Researcher: The site on this Geobacter cytochrome c is a strand edge beside a helix, with greasy side chains lying among arginines. A minibinder has to cover the former while accommodating the latter.

The target is MRRMLATCLFATLFGTLPAFGAEGDAVPRARMAADRLSATLRERVMIVMKEKGPAEAVKVCFAEAQKLTAELARTEHLSIRRTSLKIRNPANSPDPFERSALERLAAMKEQGSLPGEMIVPARVGGKQVLRYVKPILVQPGCLVCHGAEDSIPPEVKTHLQACYPGDRATGFAAGDLRGIVSVVVEE

The starting binder is MYEYIFIYRVGNKYGLQLARPGEPFAPAIEVDDLDDLRAAVESALKDFPSFDFTKEEILALFKEV

A model of the two together, with the target as the first chain:
């Protein structure tokens, strides 16, 4: 009686992963980077707000937001930042494209039809790039720092004035357009 | 002329709008799927031949998302 030797062929096919070039994946990369930036900054601020309160969260944002943004940009090999028409940090002032995108998004919001993202082919210095824009809306929990001037706690105002002397990012209501995440992917 | 083509999503629709900073935007075109969006891009470029991108360059941005 023949016993068949079951030879387990462990043929792990070493398939080469498809080479996804930056050009072929620019939109998914930009979207993922925008979502990761927002999640990273929100999580950091929320942890500090829970543990130490909103005044300390202002100091953490002042010390860390630009660095965390730059680290993500470096890791993902793209340009990324937050910007607004009502800026808190003057380093986040919009360029002409970002201003046009912000103004368009504000108009679309007033018409009741705010898009979740905008995808814009562009040229920068003669290179074709993808510009990606994601709106940032004010959440209720953001109002402690971004709400009406008279509703912001005095200790929070003190830190805002010390960290951001030219701050214009107050007077928001929940659901307002705070700004955008602006991503540039070179192709 | 126009400098940007804005492509966006609202719910399950795609939209397209040509723009130049500081000027009124062209009328928006909204469509239901990527094939219609590609056709809308192709049609928009025919109306604005001075746009700084070729049809092939714009369409290459639209892979399955």
């Amino acid at each position: 009686m023949r016993r068949m030797l079951a030879t387990c062929l462990f043929a792990t096919l070493f398939g080469t992963l498809p080479a996804f070039g930056a050009e072929g994946d620019a939109v998914p990369r930009a979207r993922m980077a925008a979502d990761r930036l927002s999640a990273t900054l929100r999580e950091r601020v929320m942890i500090v707000m829970k543990e130490k309160g909103p005044a300390e969260a202002v100091k953490v944002c002042f010390a860390e937001a630009q660095k965390l943004t730059a680290e993500l940009a470096r890791t993902e090999h793209l340009s990324i930042r937050r910007t607004s028409l009502k800026i808190r940090n003057p380093a986040n002032s919009p360029d002409p494209f970002e201003r046009s995108a912000l103004e368009r998004l504000a108009a679309m919001k007033e018409q009741g039809s705010l898009p979740g993202e905008m995808i814009v082919p562009a040229r920068v210095g003669g290179k074709q790039v993808l510009r990606y824009v994601k709106p940032i809306l004010v959440q209720p929990g953001c109002l402690v720092c971004h709400g009406a001037e008279d509703s912001i706690p005095p200790e929070v105002k003190t830190h805002l004035q010390a960290c951001y002397p030219g701050d214009r990012a107050t007077g928001f209501a929940a659901g307002d357009l705070r700004g955008i995440v602006s991503v540039v992917v070179e192709e | 002329m126009y400098e940007y083509i804005f492509i966006y999503r609202v719910g399950n629709k795609y939209g397209l709008q040509l723009a130049r900073p500081g000027e009124p935007f062209a009328p928006a075109i909204e469509v239901d799927d990527l094939d219609d969006l590609r056709a809308a891009v192709e049609s928009a470029l025919k109306d604005f031949p001075s746009f700084d991108f070729t049809k092939e360059e714009i369409l290459a941005l639209f892979k399955e998302v």

Modeller: Every structure and outcome here is computed, and none is measured. Each design mutates the template, meaning the best binder so far.

Researcher: Binder P21, in a loop, grazes target S100, and L61, in the second helix, rests on target P121 and L130. Should I expect P21F with L61I to leave binding intact, or change it?

Modeller: Change it for the worse, by prediction. No reliable pose emerges, so the contacts cannot tell us which mutation is responsible.

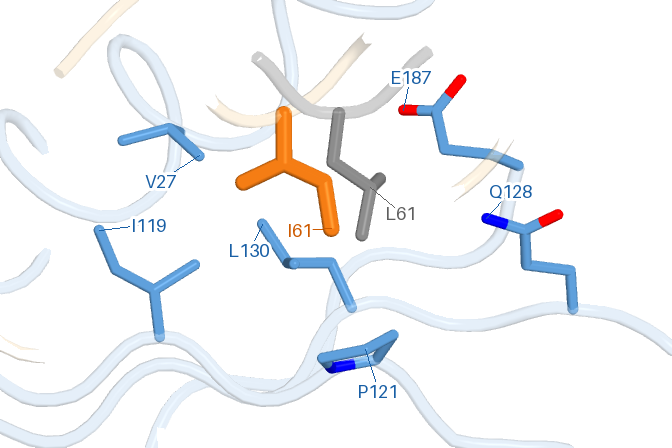
L61I near target V27, I119, P121 and L130, with the old side chain gray, the new one orange and target residues blue. The close-ups each come from a single predicted structure, whose polar contacts are dashed; only those that persist from model to model count as bonds in the text.

Researcher: In the binder's first strand, I5 contacts target P121, while Y8 lies against target M108, P115 and M118. Would I5W with Y8I destabilise the complex?

Modeller: Yes, it is predicted to be less stable, with no dependable placement. Tryptophan may be too bulky, or isoleucine too short to span the tyrosine's patch.

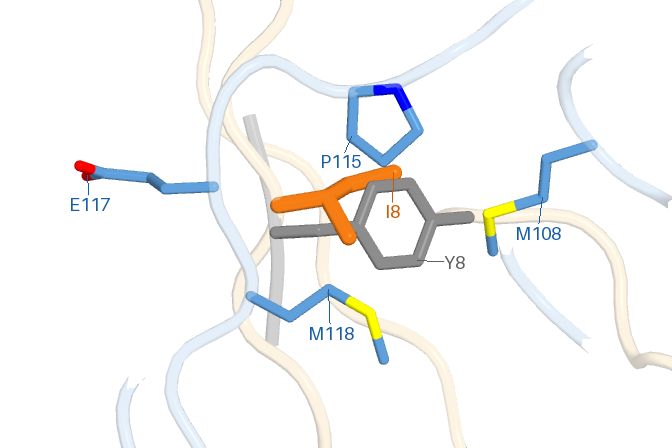
Y8I beside target M108, P115 and M118.

Researcher: Further along that strand, V10 touches target P115. Is the interaction likely to be reinforced by V10M?

Modeller: No, likely left as is. Methionine keeps P115 and reaches target S113, while binder K63 leaves target G24. This loop seems to accept a longer nonpolar side chain without rewarding it.

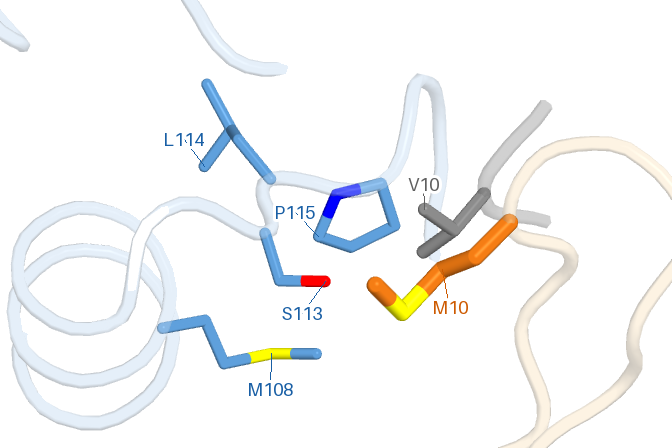
V10M beside target S113, L114 and P115.

Researcher: Binder I7 packs against target I119 and shares a backbone hydrogen bond with it. R9 bonds backbone to backbone with target G116 but sits near positively charged target R31. Tell me plainly whether I7L with R9K helps or harms.

Modeller: It helps predicted binding, and both mutations enter the template. L7 keeps the I119 contacts and adds target P121, and V10 gains target S113. K9 loses the G116 bond and only brushes target P115, but is no longer close to R31. Better packing or less repulsion could explain the gain.

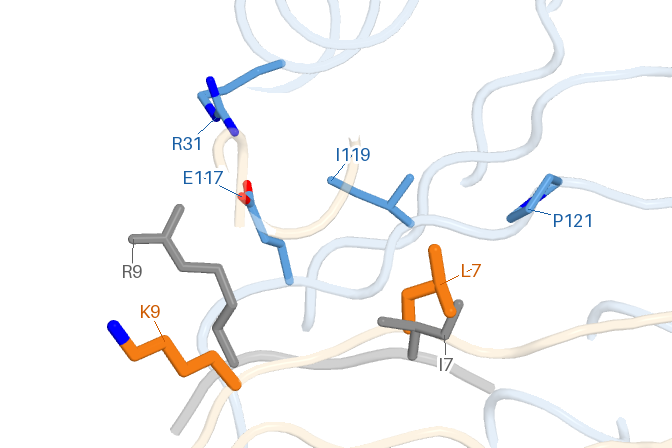
I7L and R9K with target R31, E117, I119 and P121.

Researcher: In the new template, binder E57 sits near another acid, target E23, and L61 covers target I119, P121 and L130. Should I expect E57D with L61F to alter binding?

Modeller: Predicted binding stays about level. D57 skims target F20. F61 adds target V27 and a backbone hydrogen bond to target R31, and binder F62 reaches I119. The extra contacts bring no evident advantage, so the template stays.

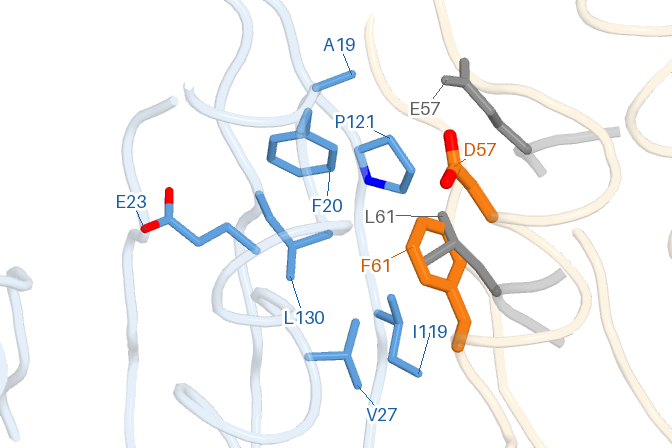
L61F and E57D with target F20, E23, V27, I119, P121 and L130.

Researcher: Binder F6 nestles among target F97, A101, R104, M118 and V120, while K9 brushes target P115. Would F6Y with K9Y destabilise the complex?

Modeller: No, stability likely stays the same. Y6 keeps all those partners except R104, Y9 lightly touches P115 and target G116, and binder Y8 slips off M118. The ring at 6 probably does much the same job with a hydroxyl attached.

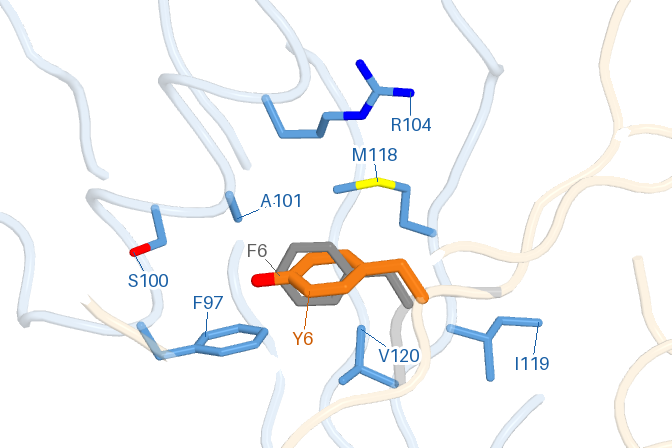
F6Y among target F97, A101, R104, M118 and V120.

Researcher: Is the interaction reinforced by F6L alone, in that same hollow?

Modeller: No, likely unchanged. Leucine retains only target M118 and V120, but binder Y4 picks up target R131 and binder F25 picks up target A101. Neighbours may be compensating for the smaller side chain.

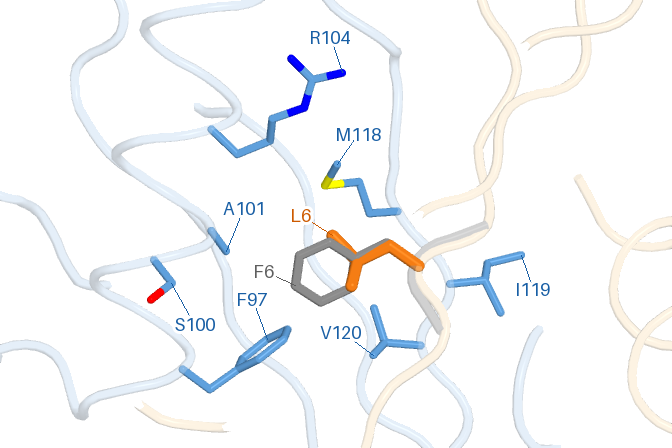
F6L among target F97, A101, M118 and V120.

Researcher: Binder Y4 lies on target F97, V120 and A122, and L7 on target I119 and P121. Does Y4F with L7E help or harm?

Modeller: It harms predicted binding badly, leaving no credible pose. I suspect the carboxylate, which would be costly to bury against nonpolar residues, though the missing hydroxyl at 4 could contribute.

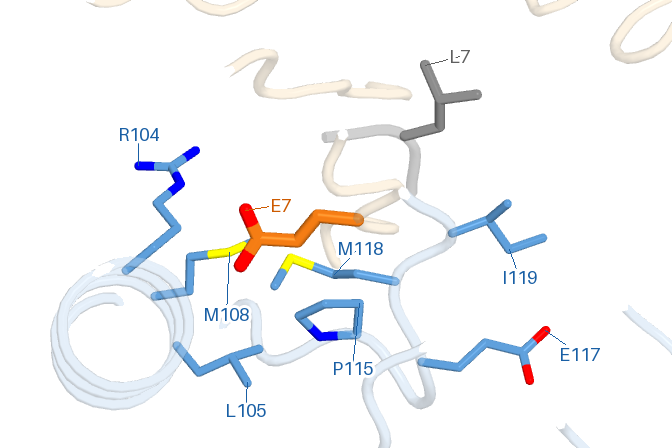
L7E, laid onto the earlier design's pose, with target M108, E117, M118 and I119.

Researcher: Binder V10 contacts target S113 and P115, and loop residue F25 leans on target S100 and R104. Should I expect V10A with F25A to leave binding intact?

Modeller: No, the prediction is worse. A10 makes no lasting contact and A25 hardly reaches R104. Both remove nonpolar surface, and either could account for the decline.

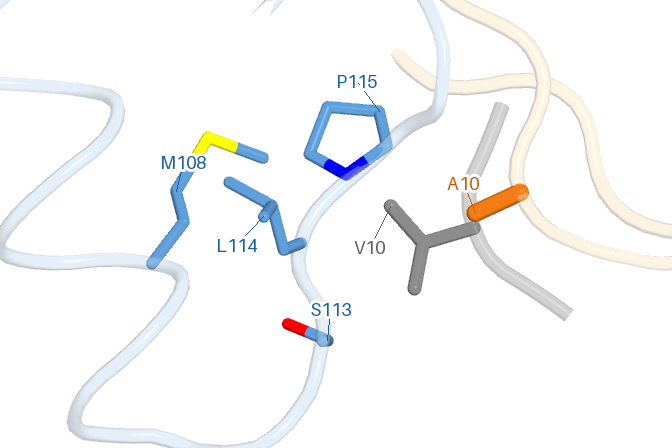
V10A beside target S113, L114 and P115.

Researcher: Next, F6Y in the hollow by target F97 and M118 comes with D52H. Binder D52, in a loop, makes a backbone hydrogen bond to target Q128. Would the pair destabilise the complex?

Modeller: Yes, likely. Y6 again loses target R104, and the backbone bond from 52 moves to target R123. F6Y was tolerated in another pairing, so suspicion falls on removing an acid near that arginine, though D52H is not isolated.

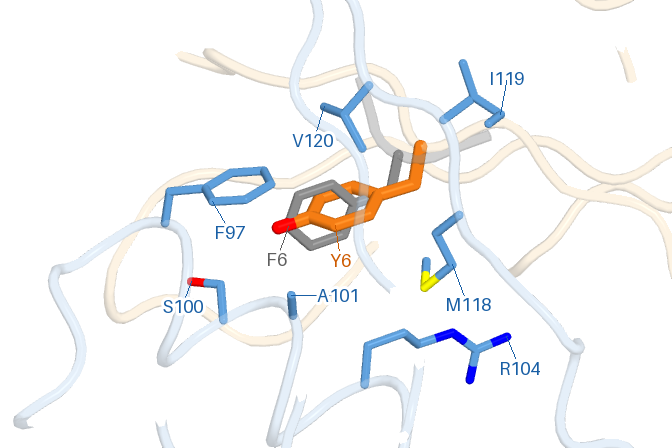
F6Y with target F97, A101, R104, M118 and V120.

Researcher: Binder E3, early in the first strand, has no lasting target contact. Is the interaction reinforced by E3M?

Modeller: No, likely undermined. M3 has no stable partner either, and binder Y2 gains packing and a hydrogen bond with target R123. The contacts don't explain the loss.

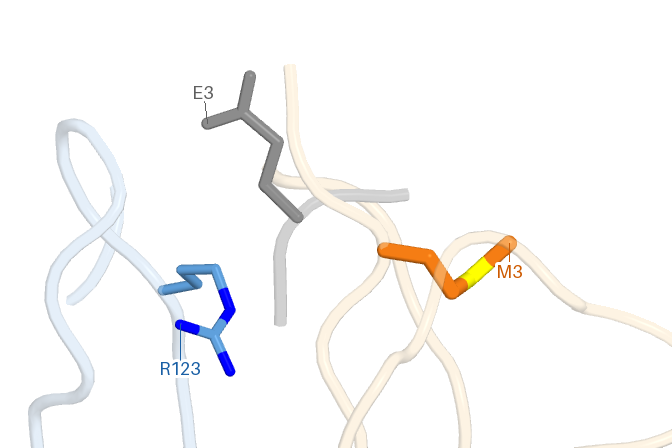
E3M with target R123.

Researcher: Binder V10 sits on target S113 and P115. E64, in the second helix, touches target V27 and makes a backbone hydrogen bond to target R31. Does V10P with E64P help or harm?

Modeller: It does great harm in the prediction, and the pose becomes uncertain. Proline lacks an amide hydrogen and restricts the backbone, so it could distort the strand, the helix or both.

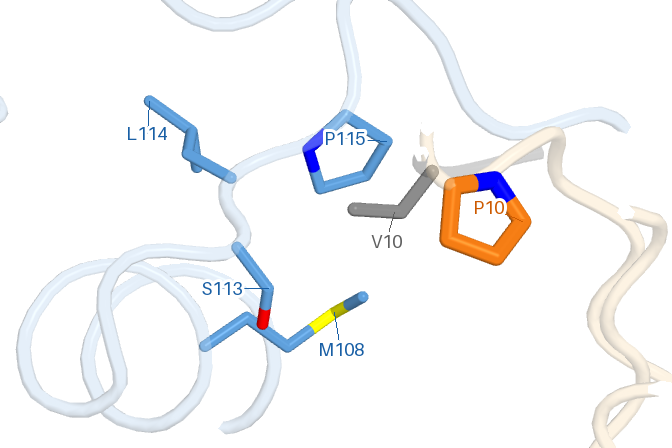
V10P beside target S113, L114 and P115.

Researcher: In the template, I5 only grazes target I119, V120 and P121. Should I expect I5K to change binding?

Modeller: Yes, it is predicted to be far worse. Lysine grazes the same residues, while binder Y4 loses V120 and V65 gains target P28. Such small shifts hardly explain it. Perhaps a charge is unwelcome by this greasy strand, or isoleucine supports the binder's own fold.

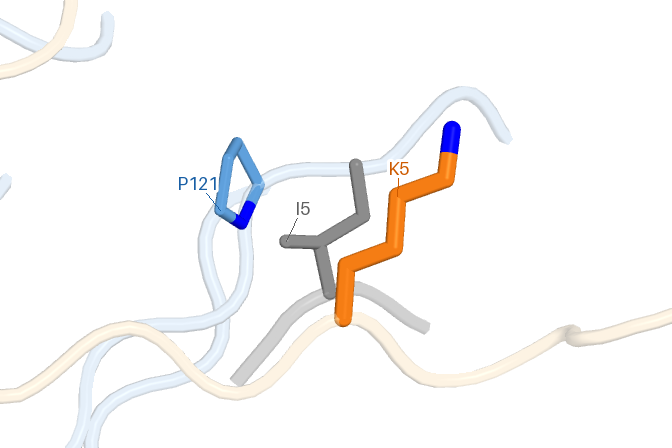
I5K beside target P121.

Researcher: Binder L7 pairs its backbone with target I119 and packs against it and P121. Would L7P destabilise the complex?

Modeller: Yes, severely, by prediction, and no trustworthy pose remains. Proline cannot donate a backbone hydrogen bond, so it probably breaks the pairing between the strands.

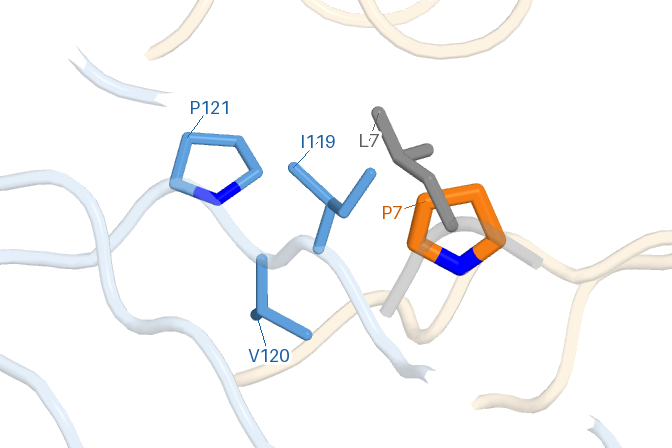
L7P beside target I119, V120 and P121.

Researcher: Is the interaction reinforced by V10E, where the valine meets target S113 and P115?

Modeller: No, likely greatly undermined, with no settled pose. Since methionine is tolerated here, charge is a more plausible problem than length.

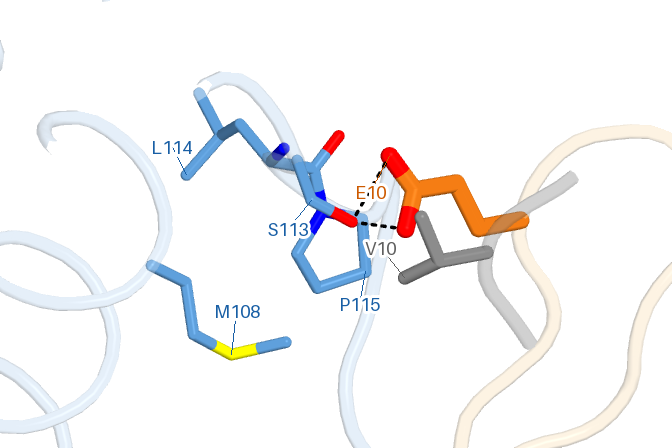
V10E beside target M108, S113 and P115.

Researcher: Binder loop residue F53 contacts target P121 and Q128, and L61 covers target I119, P121 and L130. Does F53L with L61S help or harm?

Modeller: Neither, really, as modelled. L53 holds P121 and gains target A122, S61 makes only glancing contacts, and binder E57 reaches Q128. This flank appears forgiving about side-chain size.

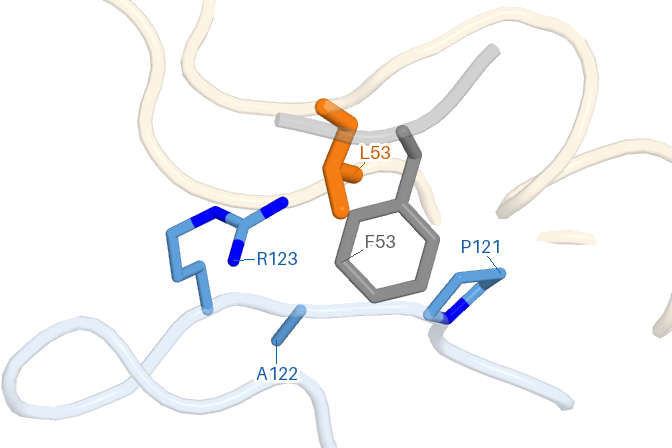
F53L, with the old binder laid onto the new pose, by target P121, A122 and R123.

Researcher: Binder Y8 spans target M108, P115 and M118. Should I expect Y8F to leave binding intact?

Modeller: No, predicted binding worsens. The ring keeps M108 and P115 but loses M118. That contact also vanished at no evident cost with F6Y and K9Y, so the hydroxyl may matter in a way the contacts don't reveal.

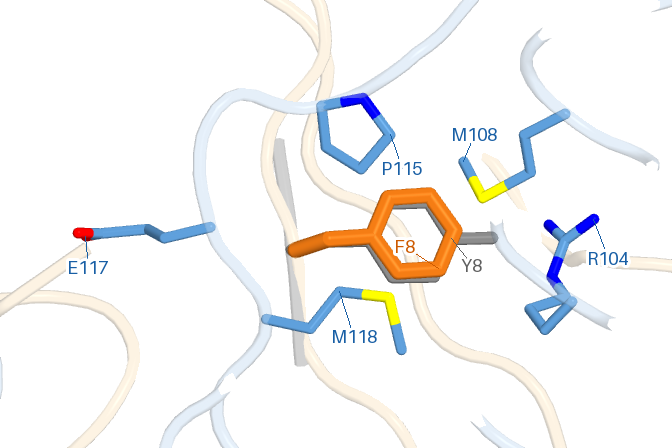
Y8F among target R104, M108, P115 and M118.

Researcher: Q17, in the binder's second strand, packs against target R104 and hydrogen bonds to it. Would Q17Y destabilise the complex?

Modeller: No, the complex is predicted to be greatly stabilised, and this becomes the template. Y17 gives up the hydrogen bond but stays against R104 and reaches target M108 and M118. Binder A26 gains a backbone hydrogen bond to R104, and I5 settles onto target P121, while F25 leaves target S100. The ring probably succeeds by covering both methionines alongside the arginine.

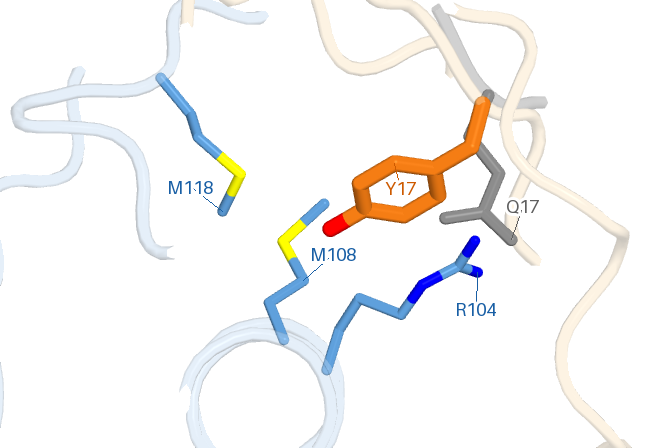
Q17Y with target R104, M108 and M118.

Researcher: Which design is best overall?

Modeller: That one, carrying I7L, R9K and Q17Y. It is predicted to bind far better than the start, with a confidently modelled interface.

Its sequence is MYEYIFLYKVGNKYGLYLARPGEPFAPAIEVDDLDDLRAAVESALKDFPSFDFTKEEILALFKEV

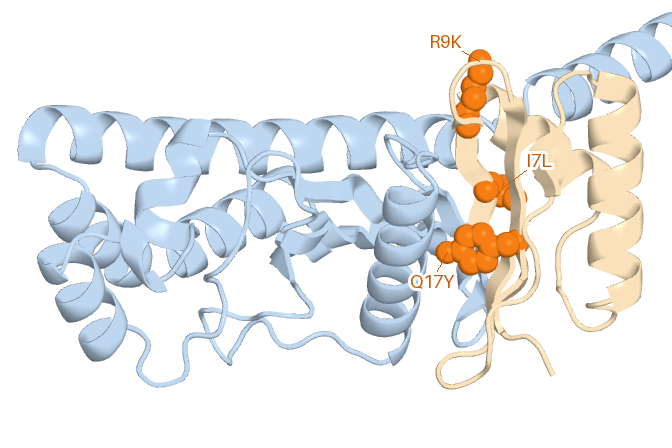
The final complex, with the target pale blue, the binder pale orange and the side chains changed from the start as orange spheres.

Researcher: What does this target want from a binder?

Modeller: The predictions favor a binder strand paired with target I119 through position 7, with nonpolar side chains at 5, 7 and 10 along target P121, I119 and P115. They favor tyrosines at 8 and 17 over target M108 and M118, with Y17 also against R104. Position 6 accepts phenylalanine or leucine by target V120, and 53 and 61 seem adaptable. Less certainly, they support keeping F25 on target R104 and D52 by target R123, where it forms a salt bridge in the final model.

They disfavor charges at 5 and 10, and probably at 7, as well as proline in the pairing strand. Even trading the seemingly idle E3 for methionine, or removing the Y8 hydroxyl, carries a predicted cost.